Our target is a ribosome-associated protein of the HPF/RaiA family, from the bacterium Christiangramia, and the stretch shown here may be just one domain of it. Proteins of this family bind ribosomes and help to quiet translation when cells are under stress.

The target sequence reads: MMLNQIHYVKIPESPALSNFTNRKLDLLRRRYDTIQNLHVHFKLENTRHGNAKVCAIECTTPGFRIHASATREYFEHALKTAMNELIKQLEKRNAVLQIV

Against it we set a small binder of 92 residues, built from helices. This is the first template: SDEEDDEELYEIIRRYLRRRGRRAPRNLRRIIRNTLRRLRRKGYDVREIVRRLRRKPTKENFEWFLDQIRSLFDDEEENLEDSHKLIDTIYQ

Predicted structure:
């Protein structure tokens, strides 16, 4: 089951950003074979002090849904940060489940 | 030469931004030079990149160019700030 869905919320679609994102998501799937679905959202948040680029990732595994999100100056940084947080959550849950 | 290709790409991007109602940032030459230097180091044929964008400066071809720039982020851990800035400049 290999479903990566990338959504651009009220911003133009970018095939280049999607290609980059899919490469990173595919690496994640190779590391964690329990991942069923990965949904990524890219959006802008207008803040008082400038542009904010948001990446949110929802990851579905058997029994759990995990959400990670980050806001950074660039989408690539937001993606990396959100993925690192997702990895931390996956590692925490894998450690608990693998005791059995 | 490398300097000629850098300057040609600058003019292509400046023109593209103008068509979209935008001004080129003051540092555009620097961010192009630093980005293209890294692409050359990685083995890209920058002259061909510039020729493709010169012939058809379309949104589709610029997206392809951005994809080439993003390959720099797969293996490098050093500051690639100028490459991020170039992507952001073209995307917006």
């Amino acid at each position: 089951m290999m479903l990566n869905q990338i959504h651009y919320v009220k911003i133009p679609e970018s095939p280049a950003l999607s290609n980059f994102t899919n490469r990173k998501l595919d690496l994640l799937r190779r590391r964690y074979d329990t991942i069923q679905n990965l949904h990524v959202h890219f959006k802008l948040e207008n803040t008082r002090h400038g542009n904010a680029k948001v990446c949110a990732i929802e990851c579905t595994t058997p029994g759990f849904r995990i959400h990670a999100s980050a806001t950074r100056e660039y989408f690539e940084h937001a993606l990396k940060t959100a993925m690192n947080e997702l990895i931390k959550q996956l590692e925490k849950r894998n450690a608990v489940l693998q005791i059995v | 030469s490398d300097e000629e290709d850098d300057e040609e790409l600058y003019e292509i991007i400046r023109r593209y931004l103008r068509r979209r109602g935008r001004r080129a940032p003051r540092n555009l030459r620097r961010i192009i030079r630093n980005t293209l230097r890294r692409l050359r180091r990685k083995g890209y044929d920058v002259r061909e990149i510039v020729r493709r964008l010169r012939r058809k400066p379309t949104k589709e071809n610029f997206e392809w160019f951005l994809d080439q720039i993003r390959s720099l982020f797969d293996d490098e851990e050093e500051n690639l700030e100028d490459s991020h800035k170039l992507i952001d400049t073209i995307y917006q």

The site on the target begins in a loop, Ile11 to Ser14, and runs into a helix carrying Pro15, Ala16, Leu17, Asn19, Phe20, Arg23 and Lys24. Next to it lies a second patch, Glu73 and Tyr74 in a loop, then Phe75, Glu76 and His77 at the start of a helix. Lys53, on a strand, adds a positive charge. So the surface mixes greasy spots with charges of both signs.

The binder meets it with its fourth and fifth helices. On helix 4, Glu63 hydrogen-bonds to target Ser14 and to the backbone of Ala16, Asp67 and Asp74 pair with target Arg23, and Asp74 also reaches Lys24. Arg70 lies over Ala16, Leu17 and Phe20 and forms a salt bridge with target Glu76, while Phe73 rests against Phe20. On helix 5, Glu81 and His84 work around Tyr74, Asp88 pairs with Lys53, and Tyr91 holds the backbone of Pro12.

Nobody has measured binding here: the structures and the effects I describe all come out of a computer model.

The first step is D74P, on binder helix 4. Computed for D74P: weaker binding to the target, so the template stays as it is. Asp74 forms salt bridges with target Arg23 and Lys24. With proline the model no longer settles on a way for the two proteins to sit together, so there are no new contacts to read. A likely reason is that proline carries no charge to offer those two basic residues, and it also fits poorly inside a helix.

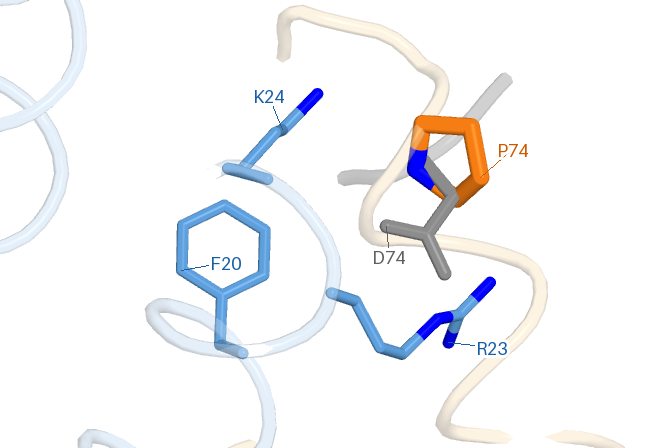
D74P in close-up, with the old side chain in gray, the new one in orange, and target residues Phe20, Arg23 and Lys24 in blue. Dashes in these pictures mark polar contacts in a single prediction; only those that persist from model to model count as bonds in the text.

The next step is R70Y, also on helix 4. If R70Y is applied to this template, predicted binding goes down, and the template is kept. Arg70 lies across target Ala16, Leu17 and Phe20 and pairs with the acid of Glu76. Tyrosine gives up the positive charge but brings an aromatic ring. The model finds no settled arrangement for the variant, so the contacts can't tell us why it falls behind.

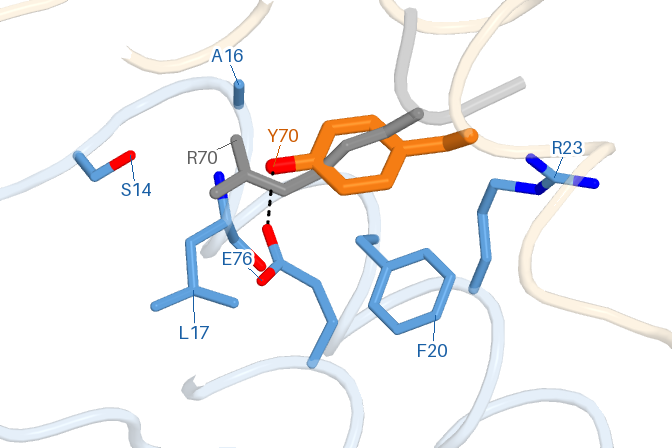
R70Y in close-up, with target residues Ser14, Ala16, Leu17, Phe20, Arg23 and Glu76.

Now I87V, on helix 5. This substitution is predicted to be stabilizing for binding, and it is carried forward into the template. Ile87 only grazes target Glu76, and so does the valine, which is one carbon smaller and just as greasy. Elsewhere, His84 loses its hydrogen bond to Glu76. Nothing in these contacts explains the gain, and we should leave it at that.

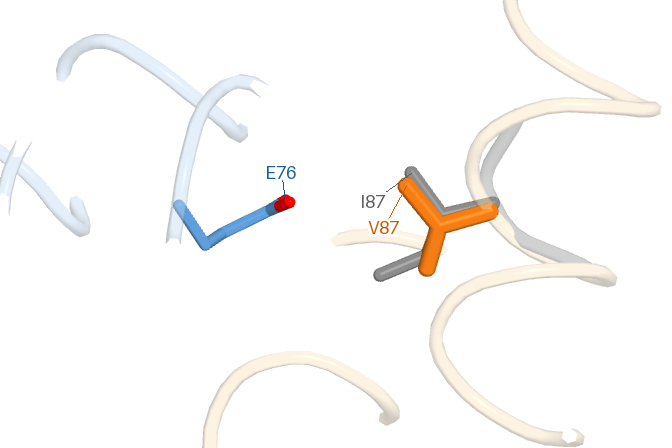
I87V in close-up, with target residue Glu76.

Back on helix 4, the substitution is L66V. Its consequence for complex formation is a predicted loss, and a large one, so the template doesn't change. Leu66 has only a marginal contact with target Ala16, and the valine variant gives no dependable pose. So slight a contact can't account for so large a drop. Perhaps leucine's particular size and shape matter to how the binder itself packs, but that is an inference.

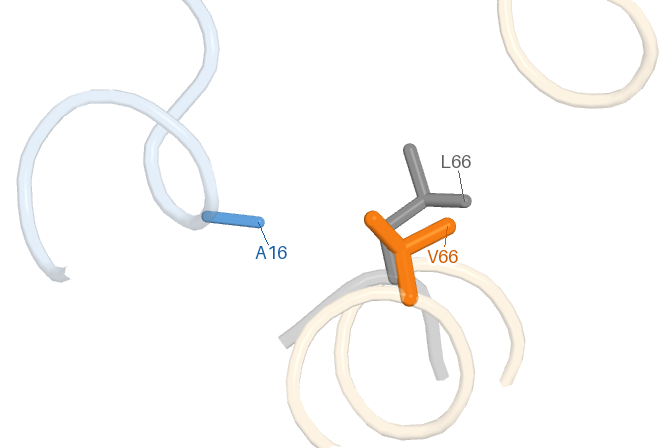
L66V in close-up, with target residue Ala16.

The following step is E63A, near the start of the same helix. The predicted consequence of E63A is badly weakened binding, and the glutamate stays in the template. Glu63 hydrogen-bonds to target Ser14 and to the backbone of Ala16, and it also lies against Ser14 and Pro15. Alanine ends in a bare methyl group, which can make no such bonds, and the model loses its grip on the pose. The missing polar group is the probable cause.

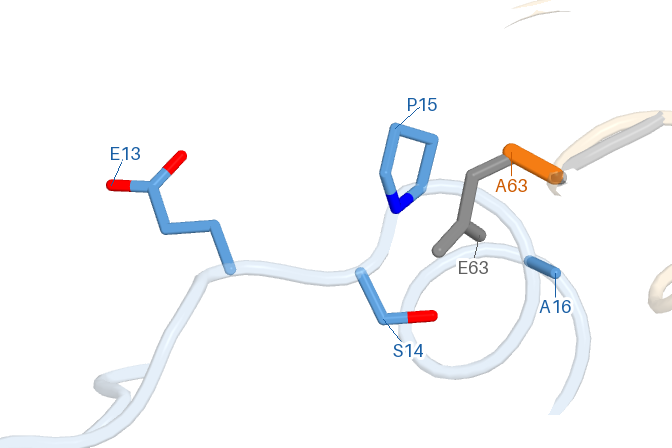
E63A in close-up, the variant laid onto the earlier design's pose, with target residues Glu13, Ser14, Pro15 and Ala16.

Here R70Y comes round again, this time on a template that carries Val87. The complex with this variant is likely tighter than with the template, so Tyr70 is carried forward. Now the pose is clear. Tyr70 covers target Ala16, Leu17 and Phe20 as the arginine did, lies against Glu76 as well, and trades the salt bridge there for a hydrogen bond. Around it, Asp67 gains a hydrogen bond to Asn19 but loses its salt bridge with Arg23, His84 recovers its bond to Glu76, and Glu63 no longer rests on Ser14. An aromatic ring with a polar tip plausibly suits a greasy patch beside an acid. But the same substitution is predicted to hurt without Val87, and the contacts don't explain the reversal, so hold this lesson loosely.

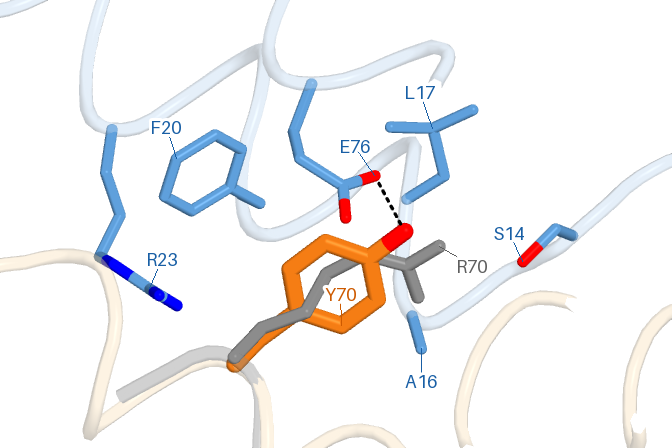
R70Y in close-up on the template with Val87, with target residues Ser14, Ala16, Leu17, Phe20, Arg23 and Glu76.

We move to the loop between helices 4 and 5 for E76I, and this Glu76 is the binder's, not the target's. Computed for E76I: much weaker binding to the target, and the template keeps its glutamate. The binder's Glu76 sits at the edge of reach of target Lys80. Isoleucine leaves the model without a settled pose. Losing a negative charge near a lysine may contribute, though the contact is a faint one for so large an effect.

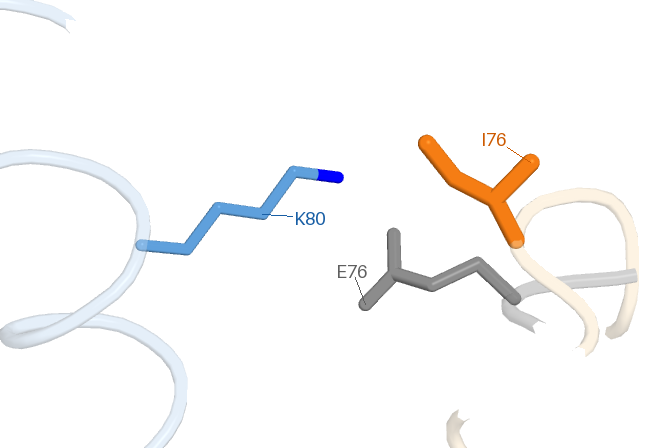
E76I in close-up, the variant laid onto the earlier design's pose, with target residue Lys80.

On helix 4 again, the step is F73L. If F73L is applied to the binder, predicted binding goes down steeply, and the template holds. Phe73 lies against target Phe20 and Glu76. Leucine is still greasy but has no ring, and the model can't place the variant with any assurance. The lost aromatic surface is a reasonable suspect.

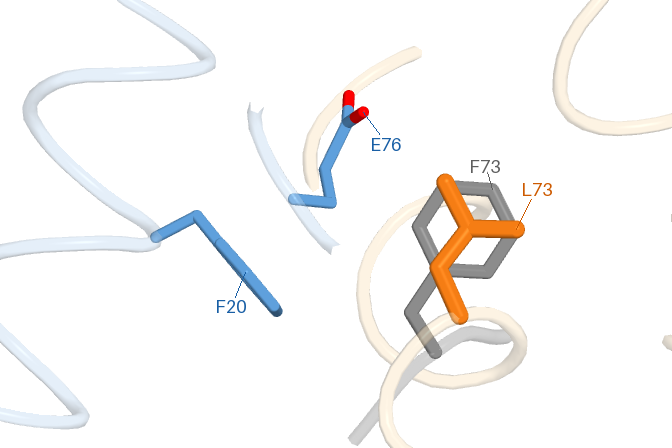
F73L in close-up, with target residues Phe20 and Glu76.

At position 66 we now try L66W. The prediction for this one is strongly destabilizing for binding, and Leu66 remains. Valine made this side chain smaller, and tryptophan makes it much larger. Again the pose is lost, and again the leucine's brush with target Ala16 is too slight to explain the drop. The bulk of tryptophan may simply not fit here.

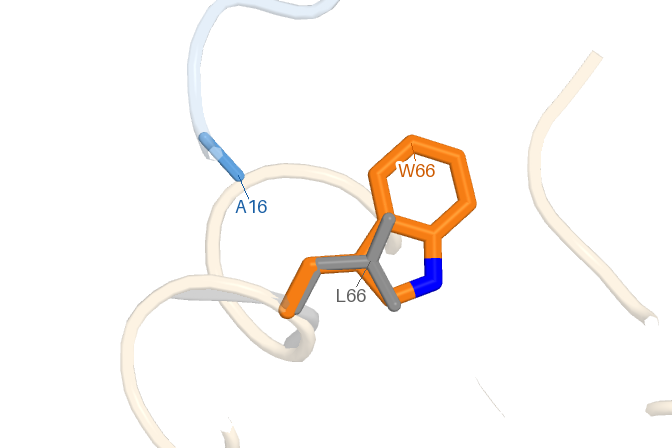
L66W in close-up, the variant laid onto the earlier design's pose, with target residue Ala16.

Next is F73Y, which keeps the ring and adds a hydroxyl. Its consequence for complex formation is again a large predicted loss, and the template is unchanged. This time we can see the pose: Tyr73 still lies against target Phe20 and Glu76, and Asp67 regains its salt bridge with Arg23. On helix 5, though, Glu81 loses both its hydrogen bond to target Tyr74 and its packing there, along with an unfavorable closeness to Glu73. The added polar group probably sits badly in this spot, even with the ring in place.

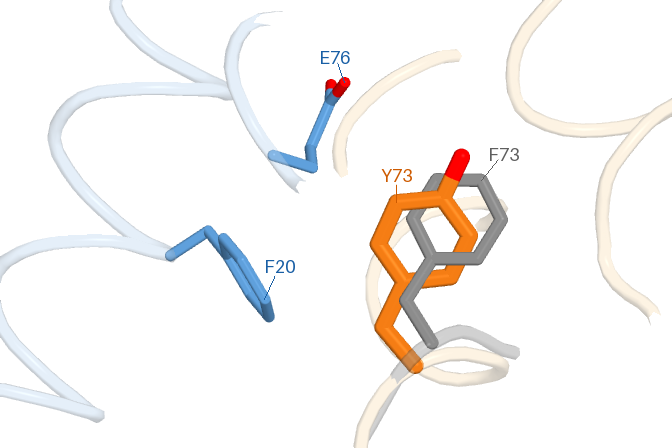
F73Y in close-up, with target residues Phe20 and Glu76.

The step after that is D67Y. The predicted consequence of D67Y is weakened binding, so Asp67 stays. In the template, Asp67 rests on target Ala16 and hydrogen-bonds to Asn19. Tyrosine lies against Asn19 but makes neither of those contacts. A bulky ring in place of a short acid is likely a poor fit here.

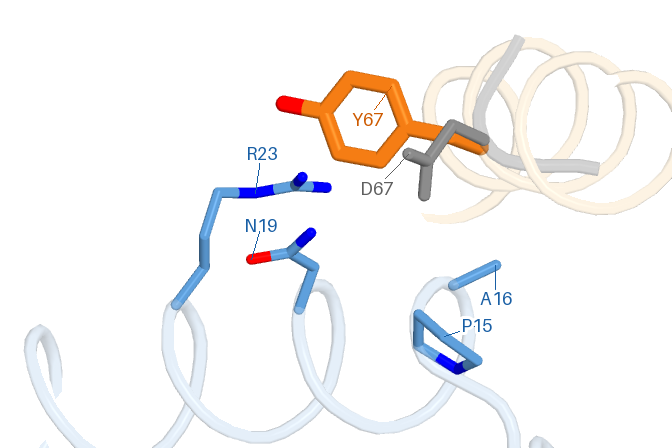
D67Y in close-up, with target residues Pro15, Ala16, Asn19 and Arg23.

We return to the binder's loop for E76H. The complex with this variant is likely much looser than with the template, and the template stands. Histidine is polar, unlike isoleucine, yet the pose is lost in the same way. Neither replacement carries glutamate's negative charge, which fits the idea that the acid matters near target Lys80. The contact is still faint, so the idea is tentative.

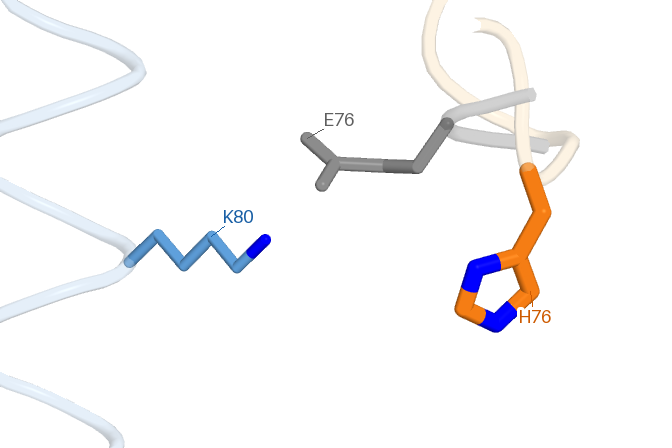
E76H in close-up, the variant laid onto the earlier design's pose, with target residue Lys80.

Near the end of helix 5 comes Y91V. Computed for Y91V: far weaker binding to the target, and the tyrosine is kept. Tyr91 hydrogen-bonds to the backbone of target Pro12 and lies against Pro12, Ser14 and Phe75. Valine manages no more than a brush with Ser14. It is too small to cover that surface and has no hydroxyl to bond with, which is probably reason enough.

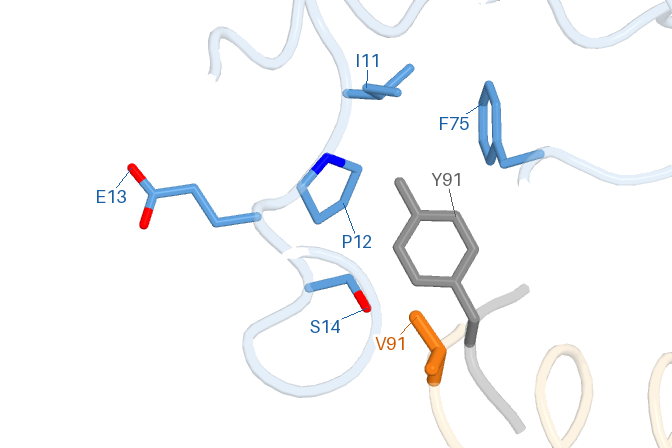
Y91V in close-up, with target residues Ile11, Pro12, Glu13, Ser14 and Phe75.

On helix 4 we take S71V. If S71V is applied to the binder, predicted binding goes down by a wide margin, and the serine remains. Ser71 comes only marginally near target Arg23, and the valine variant has no settled pose. The contacts don't explain a loss of this size.

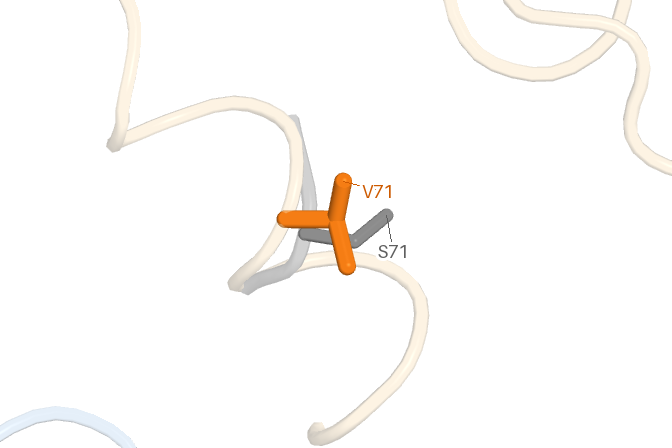
S71V in close-up, with no target residue near enough to be drawn.

At the start of helix 4, the step is K59R. This substitution is predicted to be stabilizing for binding, and Arg59 joins the template. Lys59 has no lasting contact with the target, whereas Arg59 hydrogen-bonds to the backbone of target Glu13. Asp67 loses its bond to Asn19 in the same model. Both side chains are positive, so the gain more likely comes from arginine's larger polar end group than from charge alone.

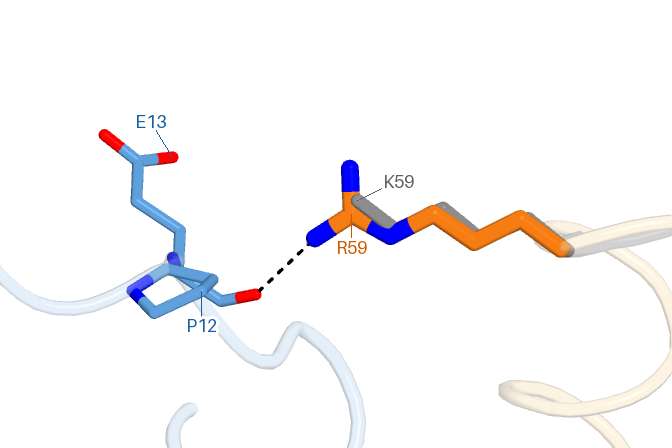
K59R in close-up, with target residues Pro12 and Glu13.

Then R15E, far away on helix 1. Its consequence for complex formation is a predicted loss, and the template keeps Arg15. Neither the arginine nor the glutamate has a steady contact with the target. The charge is reversed, but nothing at the interface shows why that should cost anything.

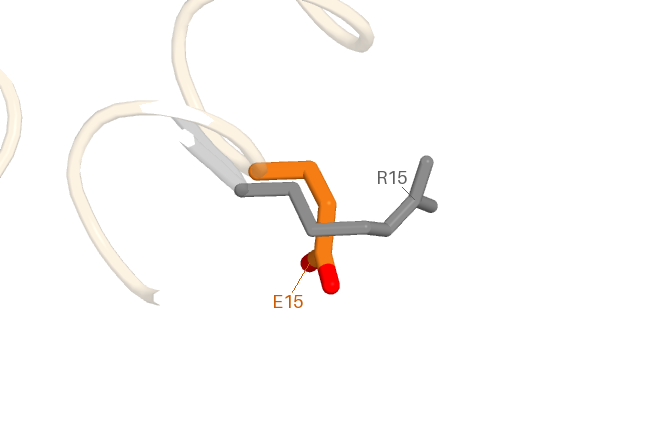
R15E in close-up, with no target residue near enough to be drawn.

On helix 5 we have K85E. The predicted consequence of K85E is weakened binding, so the lysine stays. Lys85 lies along target Tyr74, and the glutamate hardly reaches it. Glutamate is shorter and carries the opposite charge, and the lost cover over that ring is the likely cost.

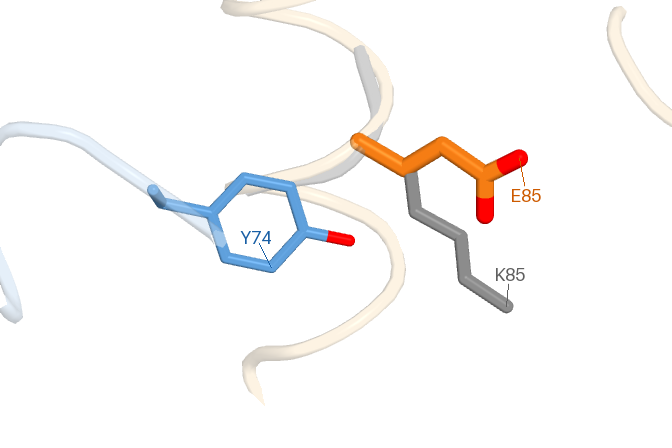
K85E in close-up, with target residue Tyr74.

One turn along the helix, more or less, is H84Y. The complex with this variant is likely no different from the template, and the template keeps its histidine. His84 lies against target Tyr74, Glu76 and His77 and hydrogen-bonds to the last two. Tyrosine keeps the packing and loses both bonds, while Asp67 regains its bond to Asn19. Both side chains are aromatic, and the shared packing may be what counts.

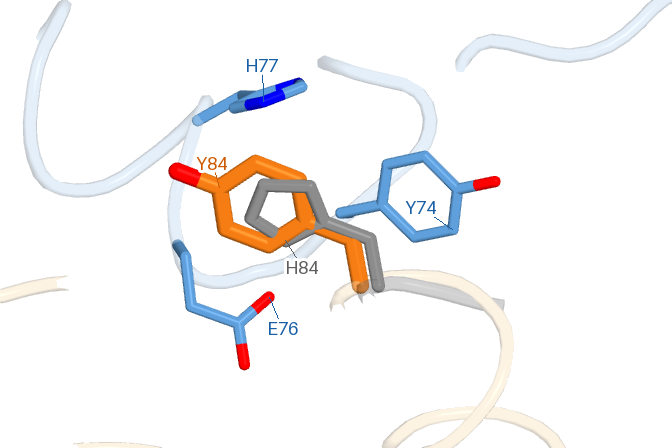
H84Y in close-up, with target residues Tyr74, Glu76 and His77.

And at position 66 once more, L66F. Computed for L66F: much weaker binding to the target, and the template is unchanged. Phenylalanine is greasy, and smaller than tryptophan, yet the model again finds no dependable pose. Valine, tryptophan and phenylalanine all fail here, which fits a tight demand for leucine's own shape, even though the contact with target Ala16 is slight.

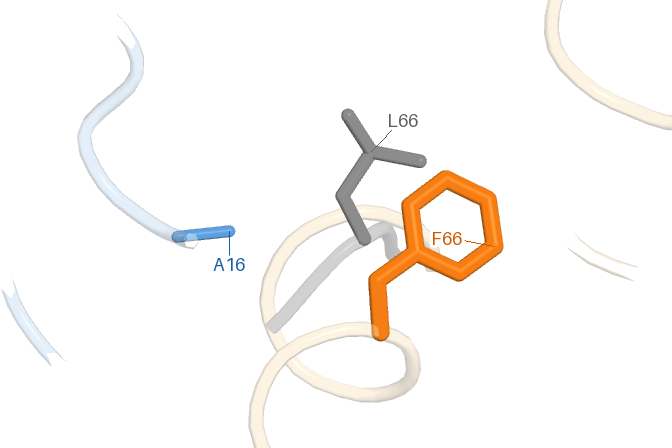
L66F in close-up, with target residue Ala16.

The best design is therefore the starting binder with I87V + R70Y + K59R, and it is predicted to bind far better than the start: SDEEDDEELYEIIRRYLRRRGRRAPRNLRRIIRNTLRRLRRKGYDVREIVRRLRRKPTRENFEWFLDQIYSLFDDEEENLEDSHKLVDTIYQ

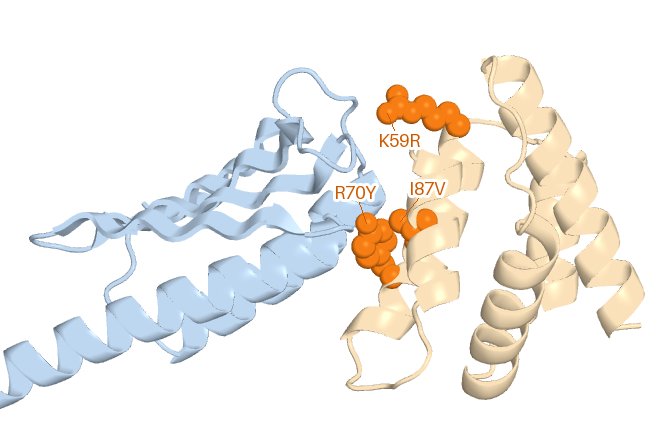
The whole final complex, with the target in pale blue, the binder in pale orange, and the side chains that differ from the start as orange spheres.

So what does this target want from a binder? The predictions favor an acid at position 63, where it can hydrogen-bond to Ser14 and the backbone of Ala16, and a tyrosine at 91 to hold Pro12. They favor phenylalanine at 73, against Phe20, since neither leucine nor tyrosine serves. At 74 they favor aspartate facing Arg23 and Lys24, though only proline was tried there. At 67 a short acid does better than a bulky ring.

Position 59 favors arginine, which reaches the backbone of Glu13. Position 70 accepts tyrosine over the greasy patch beside Glu76, but only the template with Val87 shows a benefit. Around Tyr74, the model prefers a long basic side chain at 85, and an aromatic one at 84, where histidine and tyrosine come out even. Asp88 pairs with Lys53 throughout and was never varied, so its worth is untested.

What should a designer avoid? Mainly, disturbing residues that seem to do little at the interface. Leu66, Ser71 and the loop's Glu76 have only faint contacts with the target, yet every replacement tried there is predicted to cost a great deal. One open question remains at Glu81: it bonds to Tyr74 but sits close to the like charge of target Glu73, and no substitution there has been tested.